Interviewer: The target is a DUF2642 domain-containing protein from Anaerobacillus, possibly just one domain of it: MNPLKKLKENSTSVSLELKIPYRGLTSVYGTILDIDEEKHSLLFYTVDFHVVEHFNLKDIDHITAGNQILSFIFVKD

The starting antibody Fv, numbered sequentially along each chain, is: VH: QVQLVQSGAEVKKPGSSVKVSCKASGYSFSDYFLNWVRQAPGQGLEWMGRIFPKVDFTDYNGKFKGRVTITADKSTSTAYMELSSLRSEDTAVYYCARDIDPPGTSEYWGQGTLVTVSS VL: DIVMTQTPLSLPVTPGEPASISCRSSKSLLTSNGINLLYWYLQKPGQSPQLLIYQASNRASGVPDRFSGSGSGTDFTLKISRVEAEDVGVYYCAQRLEFPFTFGGGTKVEIK

Designer: Every structure and binding outcome here comes from computation, not from experiment.

Interviewer: What happens with F to M at position 99 of VL?

Designer: Predicted affinity rises. In CDR-L3, the phenylalanine only grazes target S13, whereas methionine rests against target T12. Its flexible chain probably reaches that surface more easily than a rigid ring. This variant becomes the current lead.

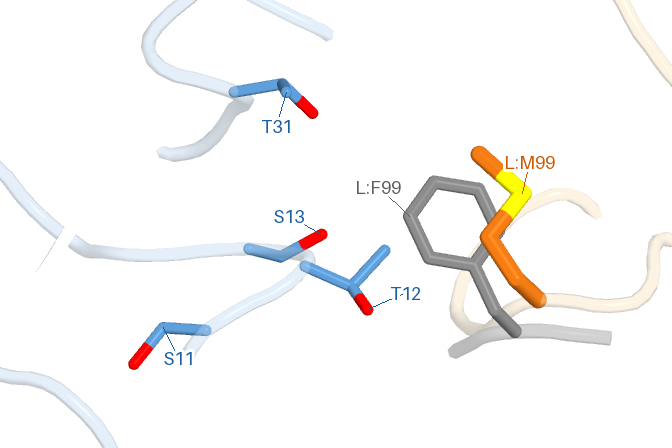
F to M at VL position 99 near target S11, T12, S13 and T31, with the old side chain gray, the new one orange and target residues blue. Only one of the repeated predictions is pictured each time, with dashes for its possible hydrogen bonds; a bond that most other predictions lack is treated as absent in the text.

Interviewer: And S to P at position 32 of VL?

Designer: That is predicted to boost binding, so it is carried forward. This CDR-L1 serine hardly reaches target S27, while proline lies against target Y29, and proline rings often pair well with aromatic ones. VH D59 also gains a hydrogen bond to target S11, although VL L97 loses its backbone bond to target Y29 and VL M99 leaves target T12.

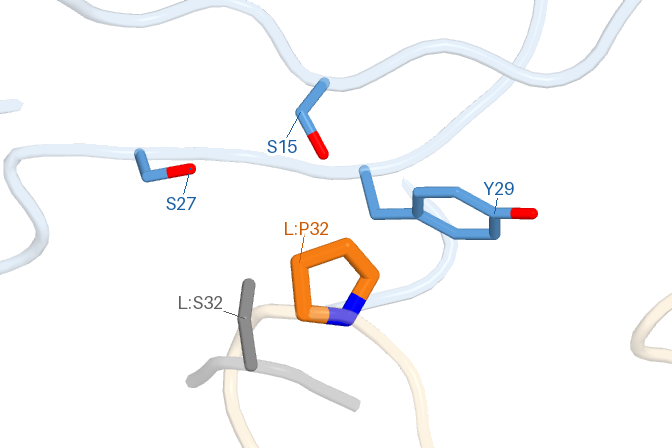
S to P at VL position 32, with target S15, S27 and Y29.

Interviewer: What about F to L at position 33 and F to V at position 52, both in VH?

Designer: Predicted affinity falls sharply. In the current lead, both rings cover target L33, with VH F33 also meeting target Y45 and VH F52 meeting target V52. The variant cannot be placed reliably on the target, so its contacts are unknown. Smaller side chains may leave this hydrophobic patch underfilled, but neither replacement can be blamed individually.

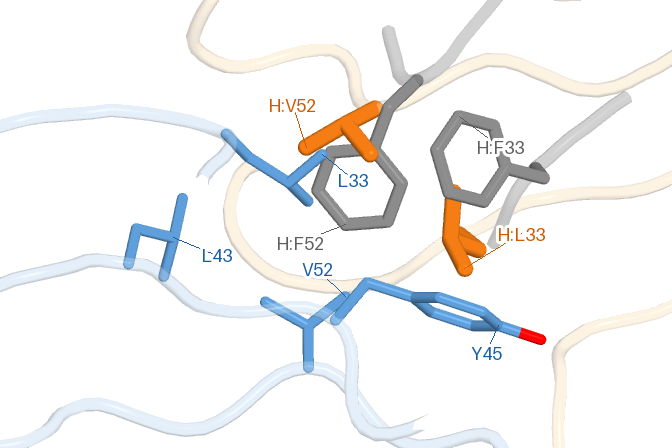
F to L at VH position 33 and F to V at VH position 52, with target L33, L43, Y45 and V52.

Interviewer: Take P to I at position 102 of VH, with L to Q at position 37 and R to D at position 96 of VL.

Designer: This variant is predicted to bind more tightly and becomes the current lead. In CDR-H3, the contact at position 102 moves from target V51 to target H50. VL Q37 keeps the leucine's contact with target V47, gives up target Y29 and hydrogen-bonds to target D48. VL D96 bonds to target H50, where the arginine had no stable contact, and VH D99 now bonds to that histidine too. Polar partners seem to suit this region, though the credit belongs to the set.

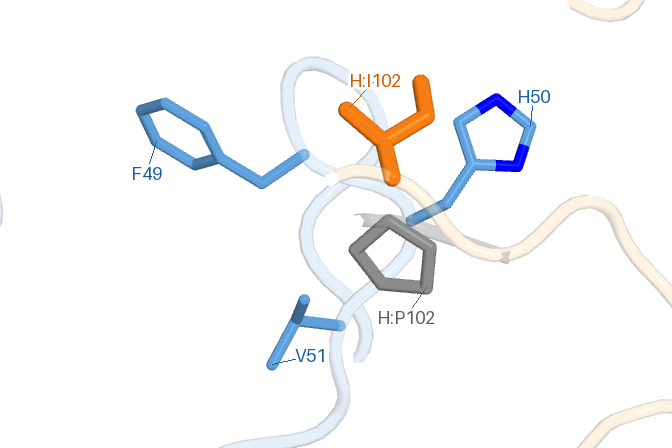
P to I at VH position 102, with target F49, H50 and V51.

Interviewer: How does V to F at position 55 of VH fare?

Designer: It is predicted to be strongly deleterious. The CDR-H2 valine nestles against target L33, D34 and L43, while phenylalanine meets target L43 and V52. VH F33 and F52 both lose target L33, suggesting that the bulky ring disrupts the fit of its neighbours.

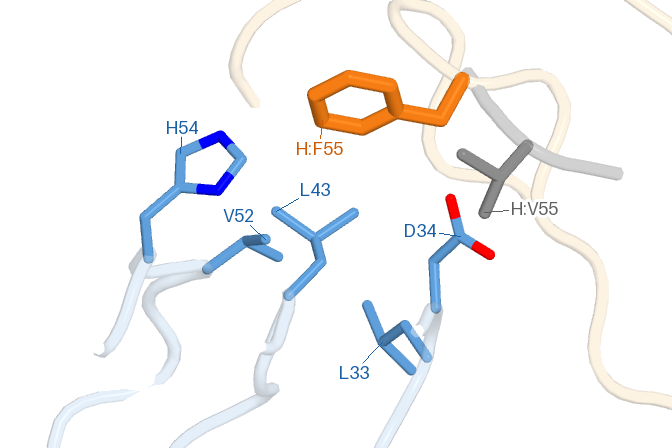
V to F at VH position 55, with target L33, D34, L43, V52 and H54.

Interviewer: Suppose we combine I to L at position 100 of VH with P to A at position 32 and Y to S at position 39 of VL.

Designer: Predicted affinity is much lower. VH L100 still touches target H50, as the isoleucine did. However, VL A32 loses the proline's contact with target Y29, and VL S39 lacks the tyrosine's hydrogen bond to target H50. The shortened side chains are plausible causes, but their effects are not separated.

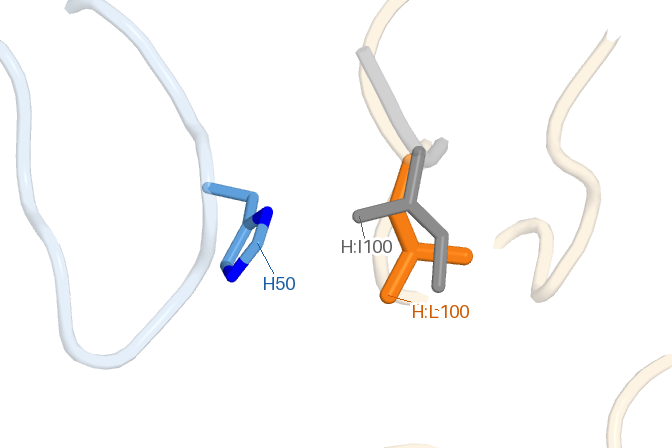
I to L at VH position 100, with target H50.

Interviewer: What of D to G at position 99 of VH, plus N to Q at position 33 and Y to F at position 39 of VL?

Designer: Together they are predicted to diminish binding. Glycine gives up the aspartate's hydrogen bonds to target Y45 and H50. VL F39 touches target H50 but has no hydroxyl to bond with it. VL Q33 adds contact with target S27 and V28, yet loses the asparagine's bond to target D48. The lost polar interactions may outweigh the extra contact.

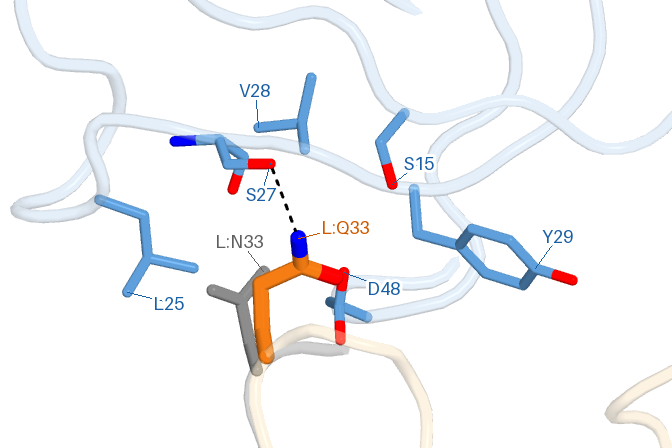
N to Q at VL position 33, with target S15, L25, S27, V28, Y29 and D48.

Interviewer: And F to Y at position 57 of VH?

Designer: That replacement is predicted to be neutral, and the current lead stays. The ring remains against target L33 and trades contact with target T31 for a hydrogen bond to target S11. VH V55 also slips off target L33, so gains and losses may roughly cancel.

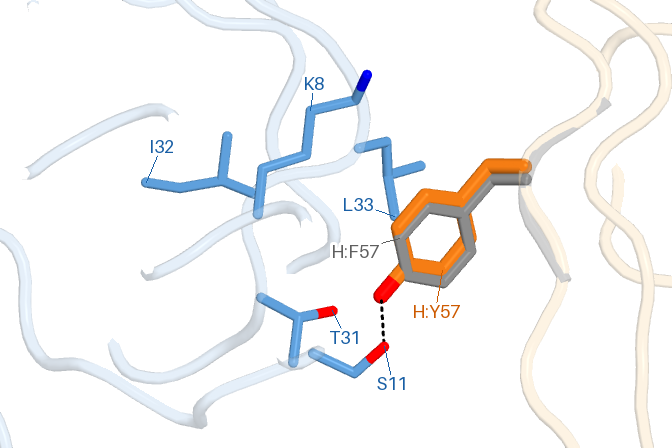
F to Y at VH position 57, with target K8, S11, T31, I32 and L33.

Interviewer: What does F to G at position 52 of VH do?

Designer: The variant is predicted to bind far more weakly. Glycine replaces none of the ring's contact with target L33 and V52, and nearby VH V55 loses target L33 and D34. The phenylalanine appears both to cover hydrophobic surface and to help seat CDR-H2.

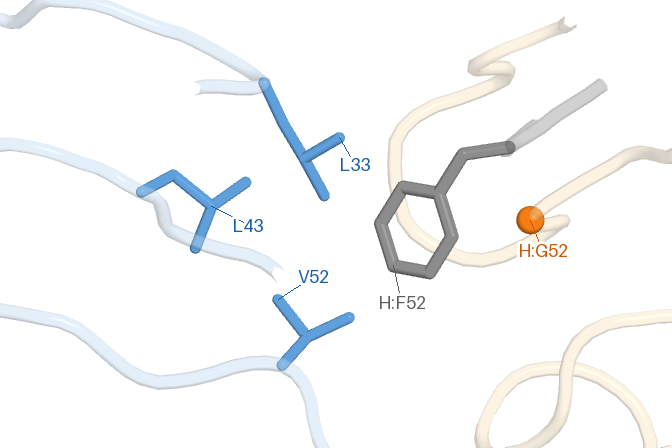
F to G at VH position 52, with target L33, L43 and V52.

Interviewer: How about V to T at position 55 of VH?

Designer: Predicted affinity falls steeply. Threonine only skims target L33, D34 and L43, where valine sits snugly, and VH F57 loses target T31. Threonine has nearly valine's shape, with a hydroxyl in place of a methyl. Considering phenylalanine too, I infer that this site needs something both compact and nonpolar.

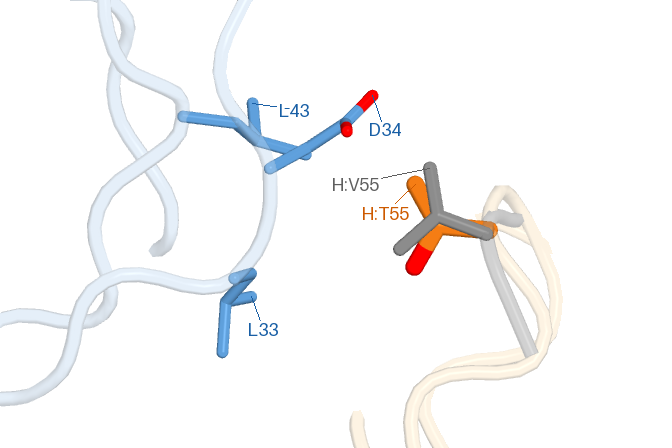
V to T at VH position 55, with target L33, D34 and L43.

Interviewer: Consider F to R at position 33 and D to S at position 59 of VH, with I to L at position 35 of VL.

Designer: The combination is predicted to diminish binding greatly. VH R33 hydrogen-bonds to target Y45 but abandons the ring's contact with target L33, and VH D99 loses its own bond to target Y45. VH S59 drops the bond to target S11, while VL L35 keeps contact with target D48. A charge beside the hydrophobic patch may be costly, although this variant does not isolate it.

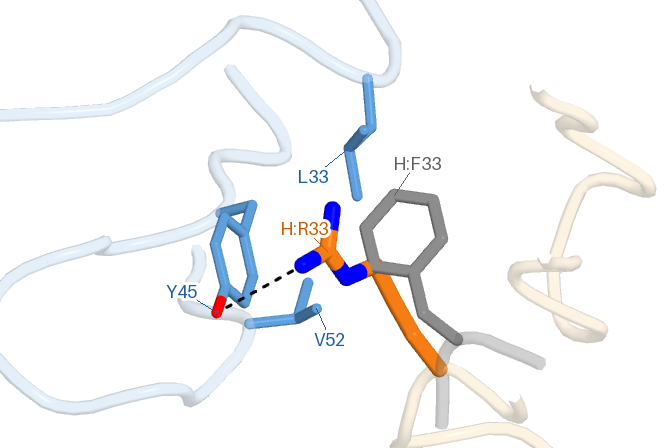
F to R at VH position 33, with target L33, Y45 and V52.

Interviewer: What about S to T at position 28 of VH and T to S at position 31 of VL?

Designer: The pair is predicted to be beneficial and joins the current lead. Neither residue at VH position 28 holds a contact with the target. VL S31 keeps the hydrogen bond to target D48 but sheds the threonine's close packing against it and target Y29, while VL L97 regains its backbone bond to target Y29. The smaller residue may let the loops settle, but the contacts do not clearly explain the gain.

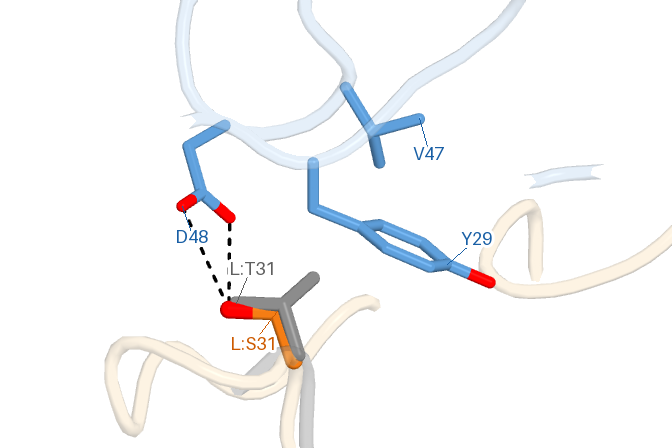
T to S at VL position 31, with target Y29, V47 and D48.

Interviewer: And G to K at position 104 of VH with L to V at position 30 of VL?

Designer: Predicted affinity is essentially unchanged, so neither is kept. Neither position engages the target steadily, before or after. VH F57 picks up contact with target S11, with no evident benefit.

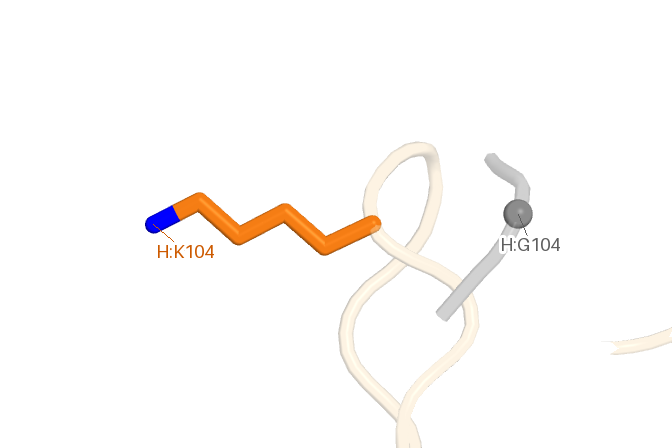
G to K at VH position 104, with the old binder laid onto the new pose and no target residue close enough to draw.

Interviewer: What if G to K at position 104 of VH stands alone?

Designer: It too is predicted to be neutral and is left out. The lysine, like the glycine, finds no lasting partner on the target. This also suggests that the VL position 30 replacement was not masking an effect.

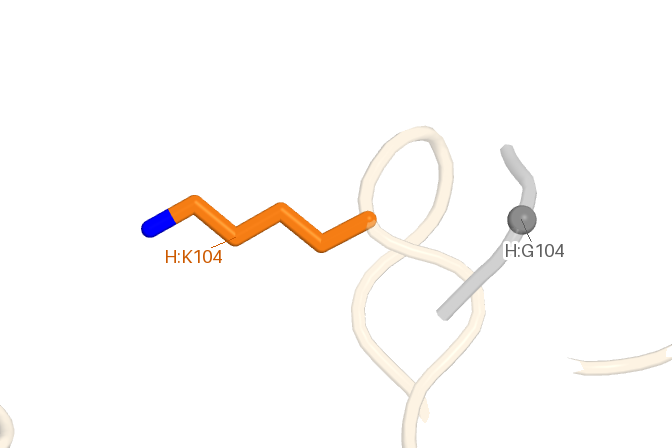
G to K alone at VH position 104, with the old binder overlaid on the new pose and no target residue near enough to show.

Interviewer: How does I to L at position 102 of VH compare?

Designer: Predicted affinity holds about level, and isoleucine stays. Leucine keeps the contact with target H50 and also reaches target F49. Either branched hydrophobic side chain seems adequate here.

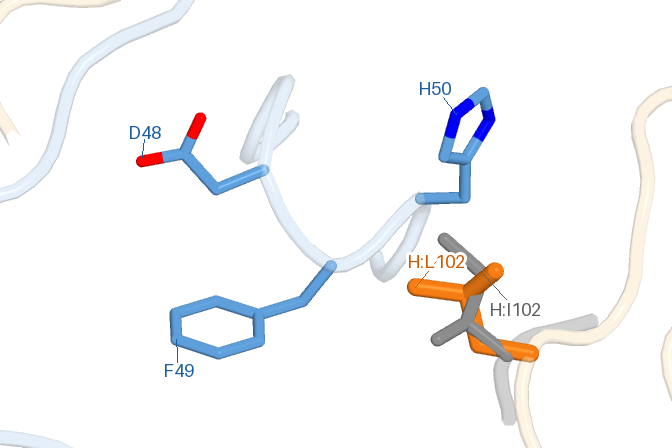
I to L at VH position 102, with target D48, F49 and H50.

Interviewer: And F to W at position 52 of VH?

Designer: It is predicted to bind much more weakly. Tryptophan touches target L33, L43 and V52 just as phenylalanine does, but VH V55 loses target L33 and D34. The larger ring may crowd the loop. Since glycine also fares poorly, the site appears to need a close match in size.

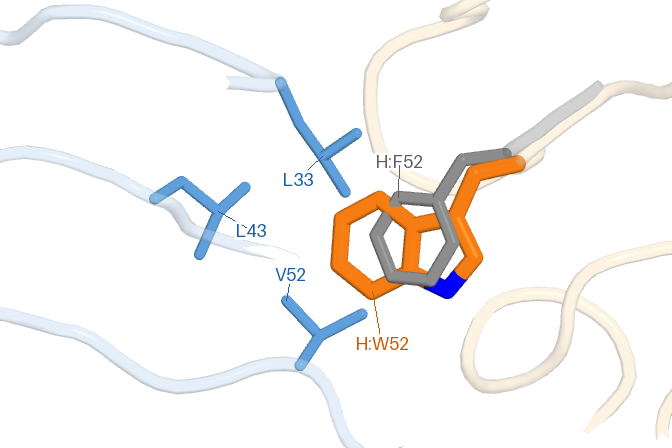
F to W at VH position 52, with target L33, L43 and V52.

Interviewer: What happens with F to N at position 33 of VH and P to L at position 32 of VL?

Designer: Predicted affinity is far lower. VH N33 exchanges the ring's contacts with target L33 and Y45 for a hydrogen bond to the backbone of target H50. VL L32 keeps target Y29 and extends to target S15 and T64. The binder shifts, gaining a salt bridge between VH D101 and target R23, while VH V55 and F57 lose contacts around target L33. The new interactions apparently cannot compensate, and either replacement could be responsible.

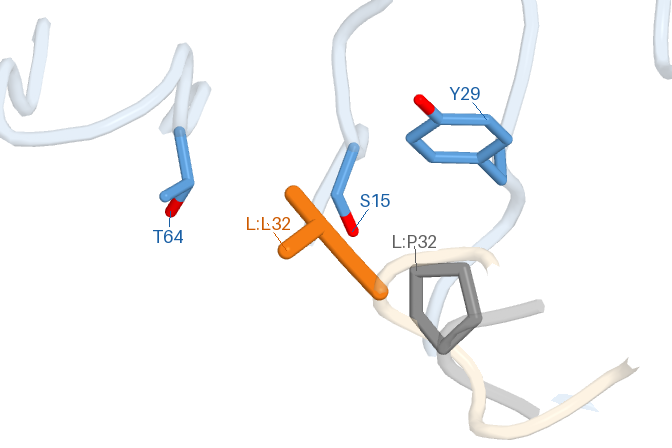
P to L at VL position 32, with target S15, Y29 and T64.

Interviewer: Which design comes out best overall?

Designer: It is the current lead, carrying T28 and I102 in VH and S31, P32, Q37, D96 and M99 in VL. Its predicted affinity is much higher than the starting antibody's, and its interface is modelled with confidence.

Its sequence is: VH: QVQLVQSGAEVKKPGSSVKVSCKASGYTFSDYFLNWVRQAPGQGLEWMGRIFPKVDFTDYNGKFKGRVTITADKSTSTAYMELSSLRSEDTAVYYCARDIDIPGTSEYWGQGTLVTVSS VL: DIVMTQTPLSLPVTPGEPASISCRSSKSLLSPNGINQLYWYLQKPGQSPQLLIYQASNRASGVPDRFSGSGSGTDFTLKISRVEAEDVGVYYCAQDLEMPFTFGGGTKVEIK

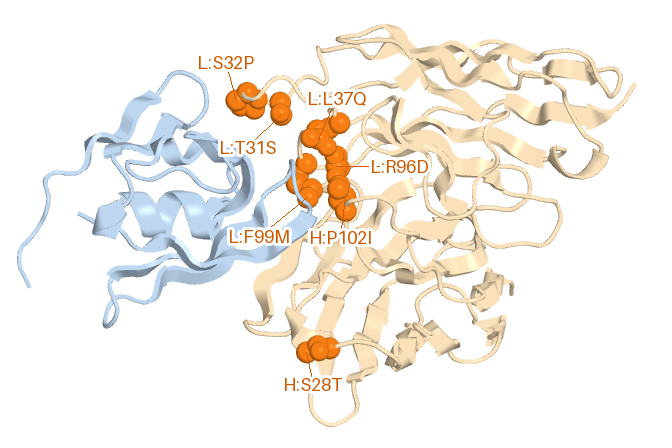
The whole final complex, with the target pale blue, the binder pale orange and side chains that differ from the start as orange spheres.

Interviewer: So what does this target want from a binder?

Designer: The predictions favor closely fitted nonpolar side chains over the target's strand surface at L33, L43, Y45 and V52. That means phenylalanine at VH position 52, valine at 55 and either phenylalanine or tyrosine at 57. VH F33 also looks worth keeping, though it is only ever replaced in combination.

Around target D48 and H50, they favor hydrogen-bonding partners. VH D99, VL Y39 and VL D96 engage the histidine, with VH I100 and isoleucine or leucine at VH position 102 alongside. VL S31, N33 and Q37 bond to the aspartate. Target Y29 is served by the ring of VL P32 and by VL L97.

The predictions argue against shrinking or enlarging VH F52, making VH V55 bulky or polar, and stripping hydrogen-bonding groups from around target H50. Above all, they favor preserving the fit around target L33 over adding contacts elsewhere at its expense.